# Shaping a nanobody against an AlpA family phage regulatory protein

This site poses a mixed chemical problem. On the target, a bacterial AlpA family phage regulatory protein, it combines strands bearing leucine, isoleucine and methionine with nearby arginines and a polar C-terminal tail. A binder has to cover greasy surface while leaving charges and backbone groups with partners or access to water.

Target sequence: MRNRLLRSAVMDQRTPYKRERRRELEKLGLHPPRIMLSARCAVWLEQEVDRWQAALAAGCNESEVRELVGRMVAEREQGKTSA

Starting nanobody (VHH): QVQLQESGGGLVQAGGSLRLSCAASGNIYSFIRMGWYRQAPGKEREFVAGIDAVGSTSYADSVKGRFTISRDNAKNTVYLQMNSLKPEDTAVYYCAVMAILDEEELEYSTYWGQGTQVTVSS

Computed backbone of the complex, before any changes:
Amino acid sequence: MRNRLLRSAVMDQRTPYKRERRRELEKLGLHPPRIMLSARCAVWLEQEVDRWQAALAAGCNESEVRELVGRMVAEREQGKTSA
Amino acid sequence: QVQLQESGGGLVQAGGSLRLSCAASGNIYSFIRMGWYRQAPGKEREFVAGIDAVGSTSYADSVKGRFTISRDNAKNTVYLQMNSLKPEDTAVYYCAVMAILDEEELEYSTYWGQGTQVTVSS
Repeated sequence: MRNRLLRSAVMDQRTPYKRERRRELEKLGLHPPRIMLSARCAVWLEQEVDRWQAALAAGCNESEVRELVGRMVAEREQGKTSA
Repeated sequence: QVQLQESGGGLVQAGGSLRLSCAASGNIYSFIRMGWYRQAPGKEREFVAGIDAVGSTSYADSVKGRFTISRDNAKNTVYLQMNSLKPEDTAVYYCAVMAILDEEELEYSTYWGQGTQVTVSS
């Protein structure tokens, strides 16, 4: 709804994955990548997490999820959802 | 609210250099990303360069190796050093920041400056 940032504790509540599994999925390109606000503070864009959860609920396979995440990264670089 | 003030634009001959500055004012809790965009007459606004909270940078292919983005956190200011300027770099350059204003809730907004003209003559 709004342009919210989610911290790790909220991510723990929103997904069945634990932090270790989320890190693995990020490395594989299967999870929205984190944004570092500082060396120790990671956040996620709620809009990206919502899209990612919707794709999983729709039964998207790994190839489809990787493509979705790749598009999220491209959108960030093009400035469509960030500076 | 947040206000952005760009400066440093102007007229320069091809091969020259300019340094753009963008100072952010207002009640800002934290910056997520800061960046520069440009728009030439009759064209869509395009990404030029960006820098995130931890100093990681990105650039459009057309400016790589010629432009350098940097920031000064103490002054809430982002800079764009533009070297080896070409006539095709002629545009209005806009500063944009993605910022958090509310320290109790993590929400962000994107703010844009009014732009500064850069003109590169042949």

Numbering is sequential along each chain, with no antibody scheme applied. All structures and outcomes here are computed, from predicted complexes scored at their interface, and none is measured. Each round mutates the best design so far, called the template, and is compared with it.

## Round 1

L106V and Y108L, both in the binder's CDR3, give a poorer predicted binder, and the template stays. In the template, L106 and Y108 form backbone hydrogen bonds with target L5 and N3, respectively. The leucine side chain rests against target L5 and R7, and the ring against N3, L5 and L45. The variant cannot be placed reliably, so a looser fit from two smaller side chains is only an inference.

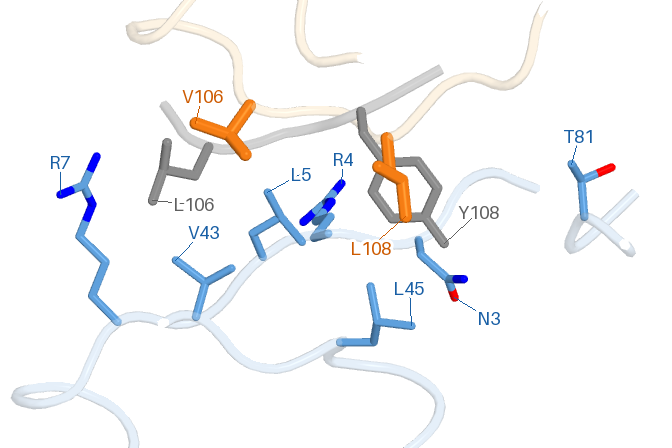
Y108L and L106V near target N3, L5, R7 and L45, with old side chains gray, new ones orange and target residues blue. Throughout, dashed lines are the polar contacts of just the one model drawn; only those that persist from model to model count as bonds in the text.

## Round 2

V54F in CDR2, with L106D and Y108H, is far inferior by the score and is dropped. The original V54 lies against target M36 and S38. The new complex is too uncertain to read, but a charge and a more polar ring plausibly suit the greasy surroundings of target L5 badly.

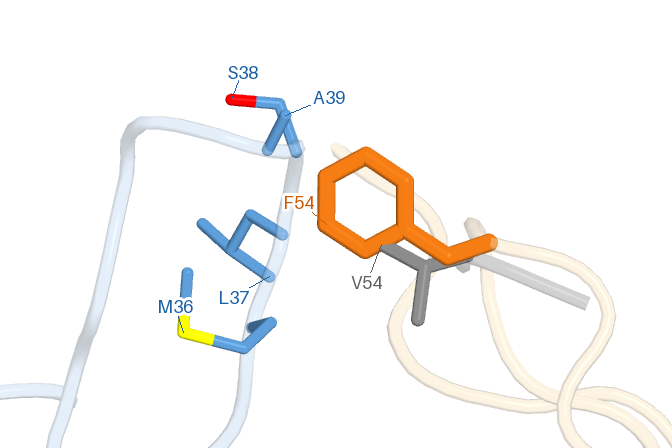
V54F near target M36, L37 and S38, with the variant laid onto the earlier design's pose.

## Round 3

A99V and E107D in CDR3 leave predicted binding about the same, so the template is unchanged. Position 99 makes no consistent contact as either residue. E107 forms a salt bridge with target R4, whereas the shorter D107 simply lies against N3 and R4. That bridge appears dispensable.

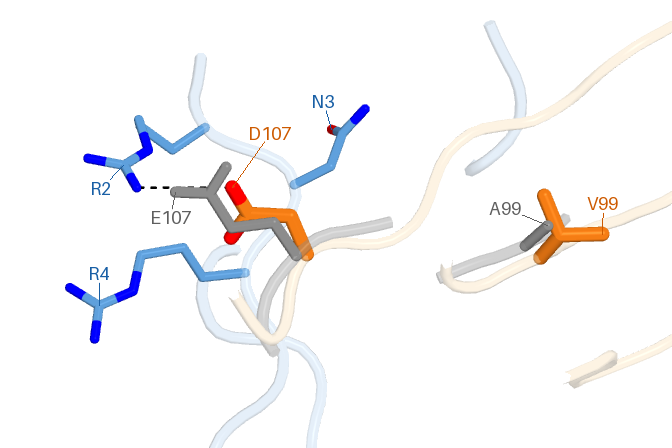
E107D and A99V, with target R2, N3 and R4.

## Round 4

With F31Y in CDR1 and E107D, the score is again level, and neither is adopted. Neither ring at 31 engages the target steadily. This time D107 pairs with target R2 in place of R4, suggesting that an acid here has a choice of arginines.

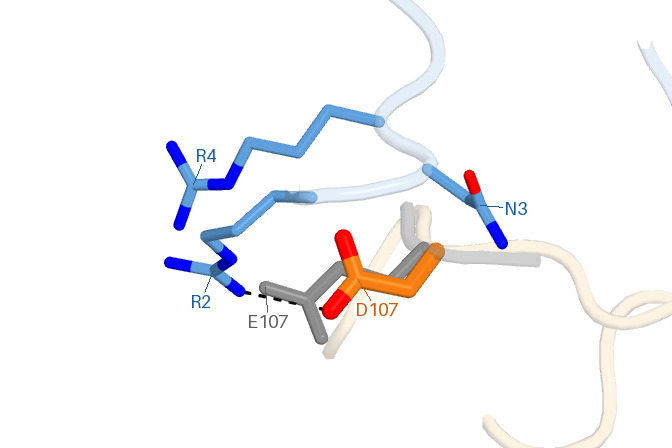
E107D beside target R2, N3 and R4.

## Round 5

I32R and R33F in CDR1, with Y108R, are expected to reduce affinity sharply and are discarded. The template's I32 contacts target L5 and L37, while its R33 only grazes S82 and A83. No dependable arrangement emerges for the variant. Two new arginines probably sit poorly against the target's leucines, especially with its own arginines nearby.

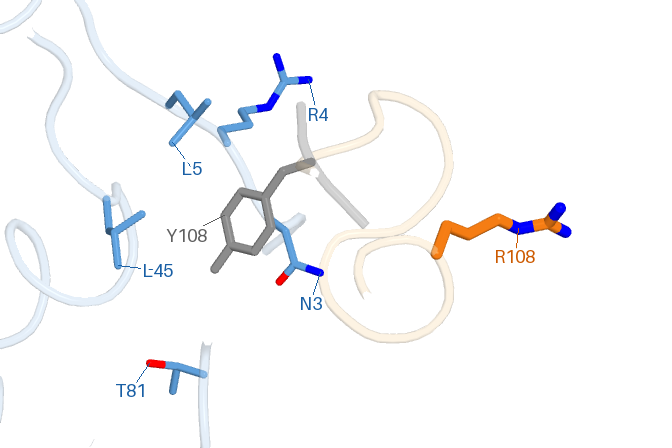
Y108R near target N3, R4, L5 and L45, with the variant laid onto the earlier design's pose.

## Round 6

R33P, L106I and Y108L make a much poorer predicted binder, leaving the template in place. The binding geometry is unresolved. Isoleucine is as greasy as leucine but branches closer to the backbone, so shape may matter at 106. However, losing the ring at 108 or constraining CDR1 with proline could equally be responsible.

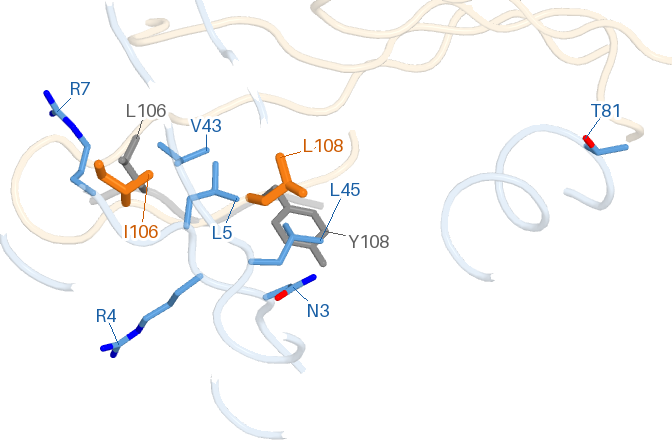
Y108L and L106I near target N3, L5, R7 and L45.

## Round 7

E105T and T110N, both in CDR3, are expected to enhance affinity greatly, and this variant becomes the template. Neither original residue holds a consistent contact. T105 now brushes target R4 and L5, while N110 lies against S82 and hydrogen-bonds to the backbone of A83.

Elsewhere, binder Y37 gains a hydrogen bond to the backbone of target R76, M98 reaches L5, and I32 trades L5 for M36. Binder A53 loses its hold on L37, and E107 loosens from R4. An amide securing the target's tail is an attractive explanation, though the two mutations are not separated.

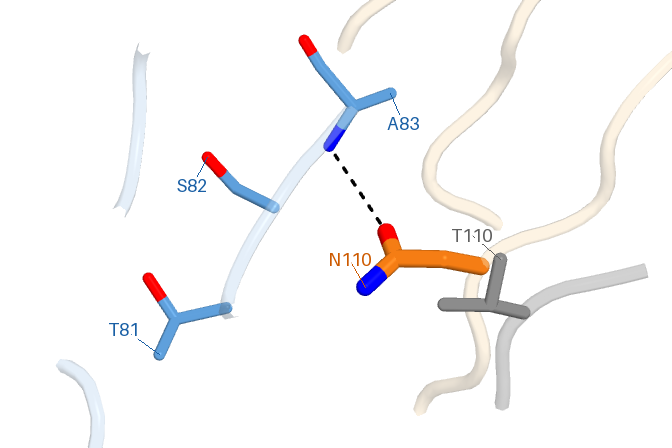
T110N beside target T81, S82 and A83.

## Round 8

S30N in CDR1 and L106K are far inferior by the score and are not kept. Either residue at 30 only skims target L37. K106 preserves the backbone hydrogen bond with L5 but loses leucine's side-chain contacts with L5 and R7, and binder I32 slips from M36 and L37 toward L5. Backbone pairing alone seems insufficient, and lysine may also be repelled by R7.

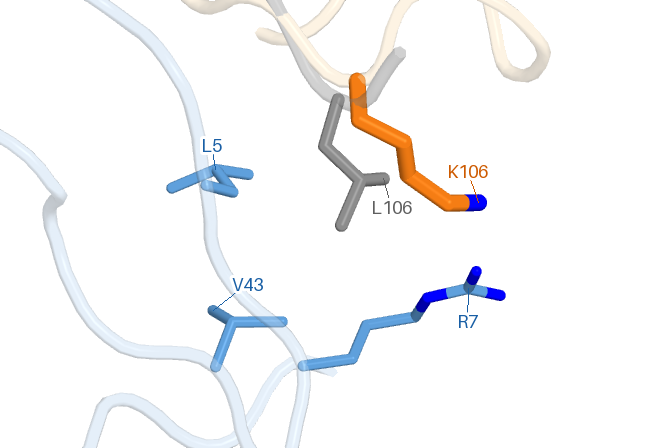
L106K near target L5, R7 and V43.

## Round 9

S30N with T105S yields a poorer predicted binder, so the template stands. N30 still skims target L37, while serine, lacking threonine's methyl, keeps the light touch on R4 but not on L5. Binder I32 again leaves M36 and L37. This shift accompanies both S30N variants, hinting that the asparagine unsettles CDR1.

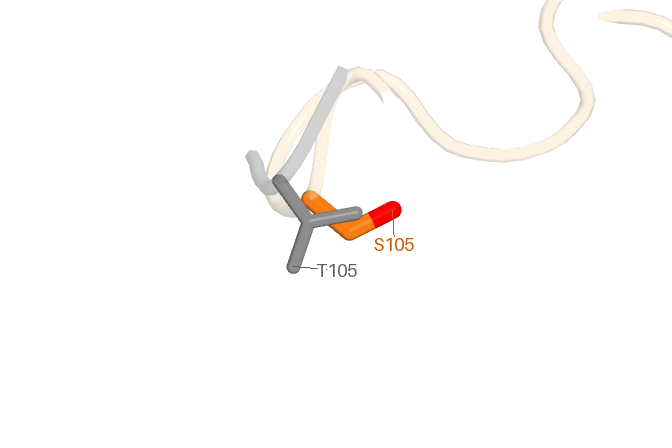
T105S, with no target residue close enough to be drawn.

## Round 10

Combining I32V, L106E and E107T is expected to reduce affinity greatly, and all three are dropped. The template's I32 spans target I35, M36 and L37, while E107 only brushes N3 and R4. The variant has no trustworthy placement. Trimming one hydrophobic side chain and charging another may weaken its grip on both strands.

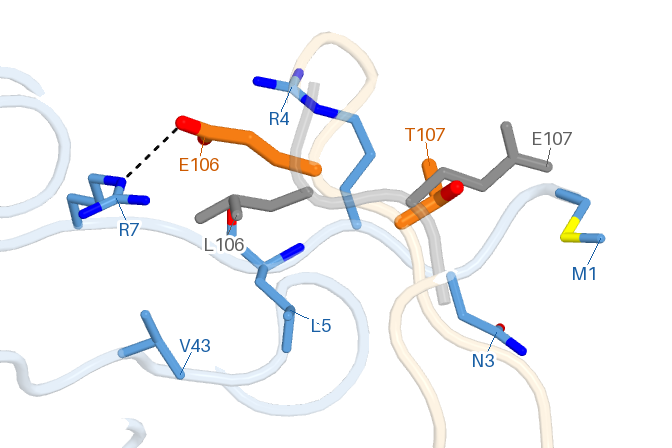
L106E and E107T near target N3, R4, L5 and R7.

## Round 11

E103D and Y108V, both in CDR3, produce a much poorer predicted binder that is set aside. The backbone hydrogen bond from position 103 to target R7 disappears. V108 still pairs with the backbone of N3 and contacts L5, but no longer reaches R4 or L45. Valine seems too short to replace the ring, though either loss could contribute.

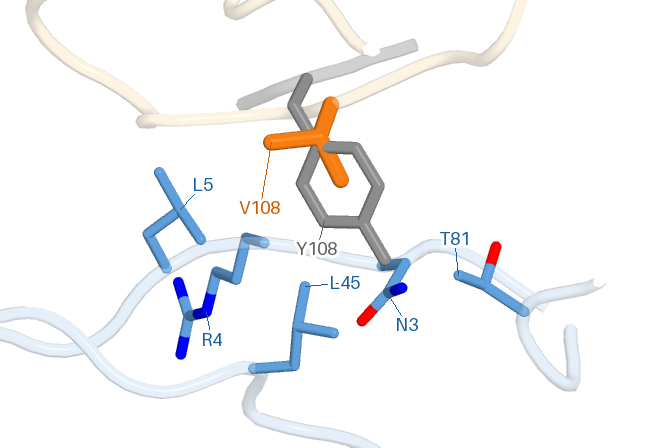
Y108V near target N3, R4, L5 and L45.

## Round 12

By the score, I32T, Y108F and N110R are far inferior, and the template remains. T32 retains target L37 but releases I35 and M36. R110 lies against G79, giving up asparagine's contact with S82 and hydrogen bond to A83. F108 keeps all of tyrosine's contacts and adds S82, so the damage more likely comes from the other two mutations.

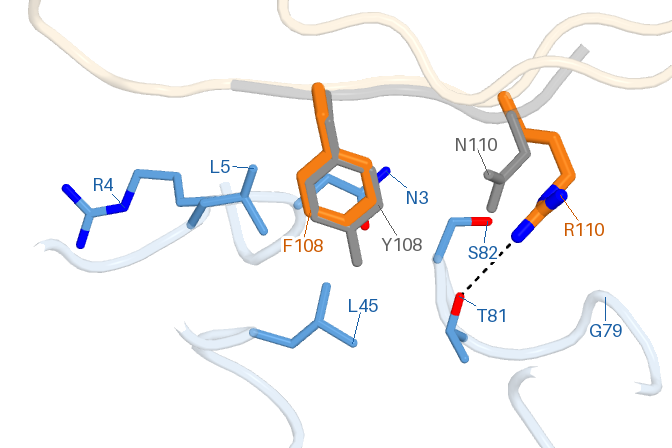
Y108F and N110R, with target N3, L5, L45, G79 and S82.

## Round 13

I32T with D52E in CDR2 is expected to reduce affinity and is not carried forward. T32 again contacts only target L37, and E52 loses aspartate's faint contact with M36. Binder M98 also leaves I35. A small polar residue at 32 apparently covers this hydrophobic strand less well than isoleucine.

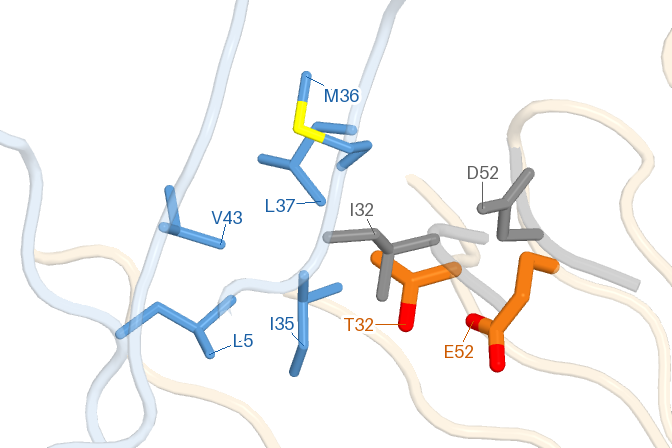
I32T and D52E near target I35, M36 and L37.

## Round 14

L106V and E107D give a much poorer predicted binder, and the template holds. The model cannot settle on a complex. Since E107D appeared harmless in rounds 3 and 4, albeit on the earlier template, suspicion falls on valine, which may not fill leucine's place against target L5 and R7.

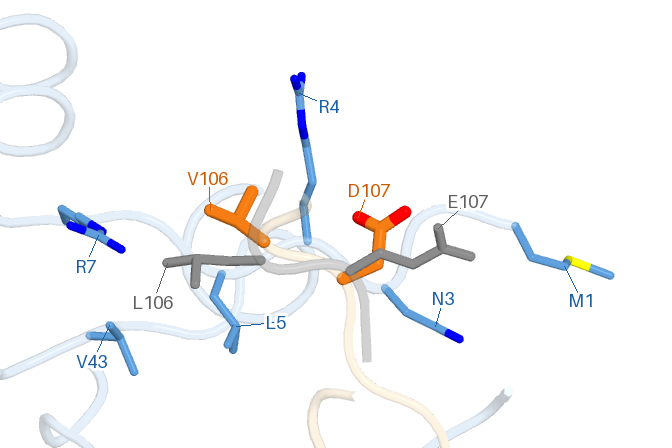
L106V and E107D near target N3, R4, L5 and R7.

## Round 15

A steep fall in expected affinity follows V54P and L106S, which are discarded. P54 maintains valine's contacts with target M36 and S38. S106 keeps its backbone hydrogen bond but loses the side-chain contacts with L5 and R7, as lysine did. That is a likely cause, although binder I32 also withdraws from I35 and M36.

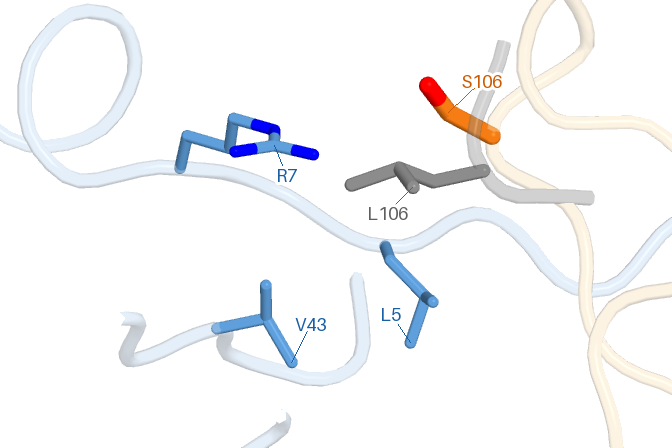
L106S near target L5, R7 and V43.

## Round 16

E107D and Y108F make a better predicted binder, which becomes the template. D107 replaces glutamate's glancing contacts with a salt bridge to target R2. F108 preserves the backbone pairing with N3 and the contacts with N3, R4, L5 and L45, so tyrosine's hydroxyl seems unnecessary. The gain could reflect the bridge, a more hydrophobic ring, or both.

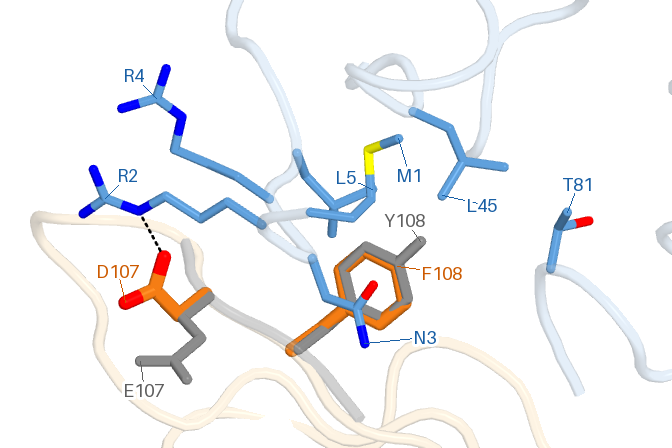
Y108F and E107D, with target R2, N3, R4, L5 and L45.

## Round 17

D52F, E103Y and L106V are far inferior by the score, so none is retained. In the template, D52 grazes target M36 and the backbone of E103 bonds to R7. The variant's position is too uncertain for contacts to explain the result, though the same uncertainty accompanies L106V in rounds 1 and 14.

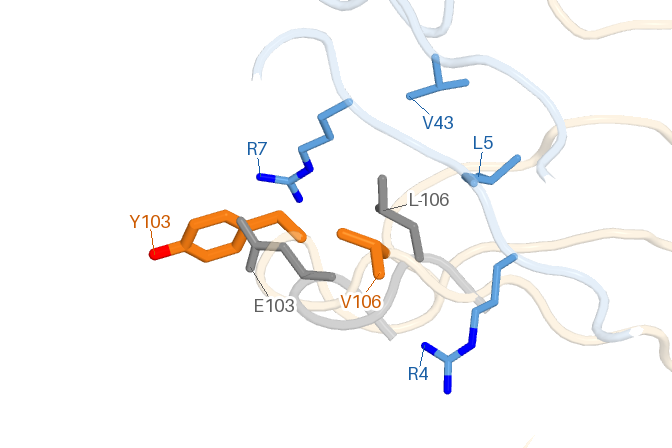
L106V and E103Y near target R4, L5, R7 and V43.

## Round 18

I28N and S30Y in CDR1, with D52F, are expected to enhance affinity and form the new template. Position 28 has no regular contact before or after. Where serine only skimmed target L37, Y30 lies against it and hydrogen-bonds to its backbone. F52 exchanges a faint touch on M36 for contact with I35.

Binder L106 also reaches L37, R33 settles against A83, and the backbone of E104 bonds to R7. Meanwhile, Y29 leaves L37, I32 leaves M36, and Y37 loses its bond to R76. The two rings plausibly cover the greasy strand better, but neither is tested alone.

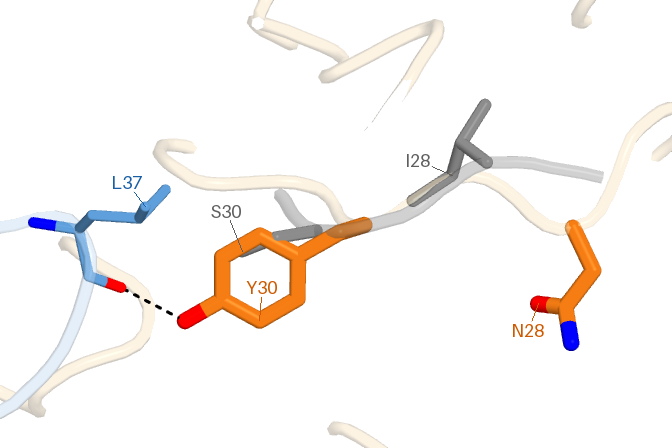
S30Y and I28N, with target L37.

## Round 19

L106T and D107T result in a much poorer predicted binder and are dropped. They replace a leucine contacting target L5, R7 and L37 and the acid paired with R2. With no reliable complex to inspect, one can only infer that threonine fills neither role.

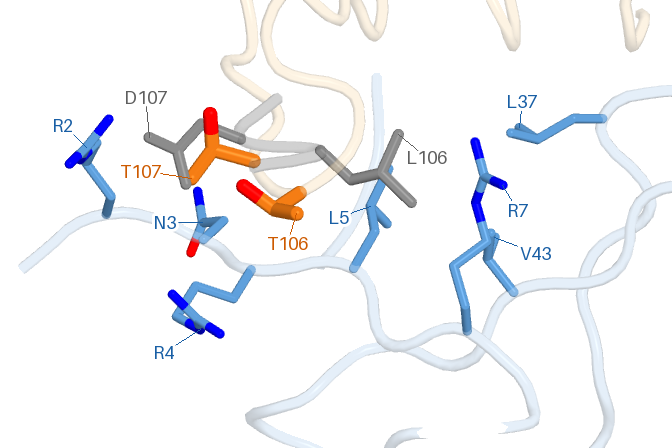
L106T and D107T near target R2, L5, R7 and L37.

## The final design

The best design comes from round 18 and carries I28N, S30Y, D52F, E105T, E107D, Y108F and T110N. It is a far better predicted binder than the start, with a confidently modelled interface.

Final sequence: QVQLQESGGGLVQAGGSLRLSCAASGNNYYFIRMGWYRQAPGKEREFVAGIFAVGSTSYADSVKGRFTISRDNAKNTVYLQMNSLKPEDTAVYYCAVMAILDEETLDFSNYWGQGTQVTVSS

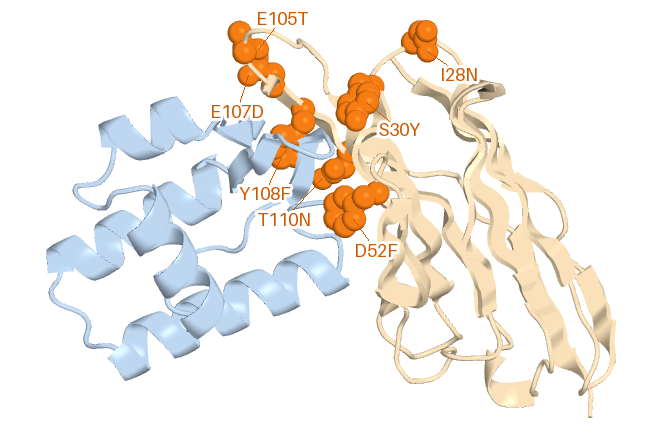
The final complex, with the target pale blue, the binder pale orange and side chains that differ from the start as orange spheres.

## What this target wants

The predictions favor a CDR3 that pairs its backbone with target N3 and L5 and adds well-fitted hydrophobic side chains. That means leucine at binder 106 and phenylalanine or tyrosine at 108, reaching target L45. Aspartate at 107 can pair with target R2, although that swap brings no clear gain in rounds 3 and 4. The backbone at binder 103 and 104 bonds to target R7.

Along target I35 to S38, the models favor hydrophobic cover from binder I32, V54 and I100, joined by the rings of Y30 and F52. At the target's tail, they favor asparagine at binder 110, introduced alongside T105, which hydrogen-bonds to the backbone of T81 and A83. Binder R33, M98 and framework residues Y37, F47 and W112 complete the contact with this end of the target.

The predictions argue against replacing L106, even with another hydrophobic residue, against losing the six-membered ring at 108, and against shrinking or charging I32. Because every round combines mutations, these preferences rest on recurring patterns, and whether any of the designs really binds remains unknown.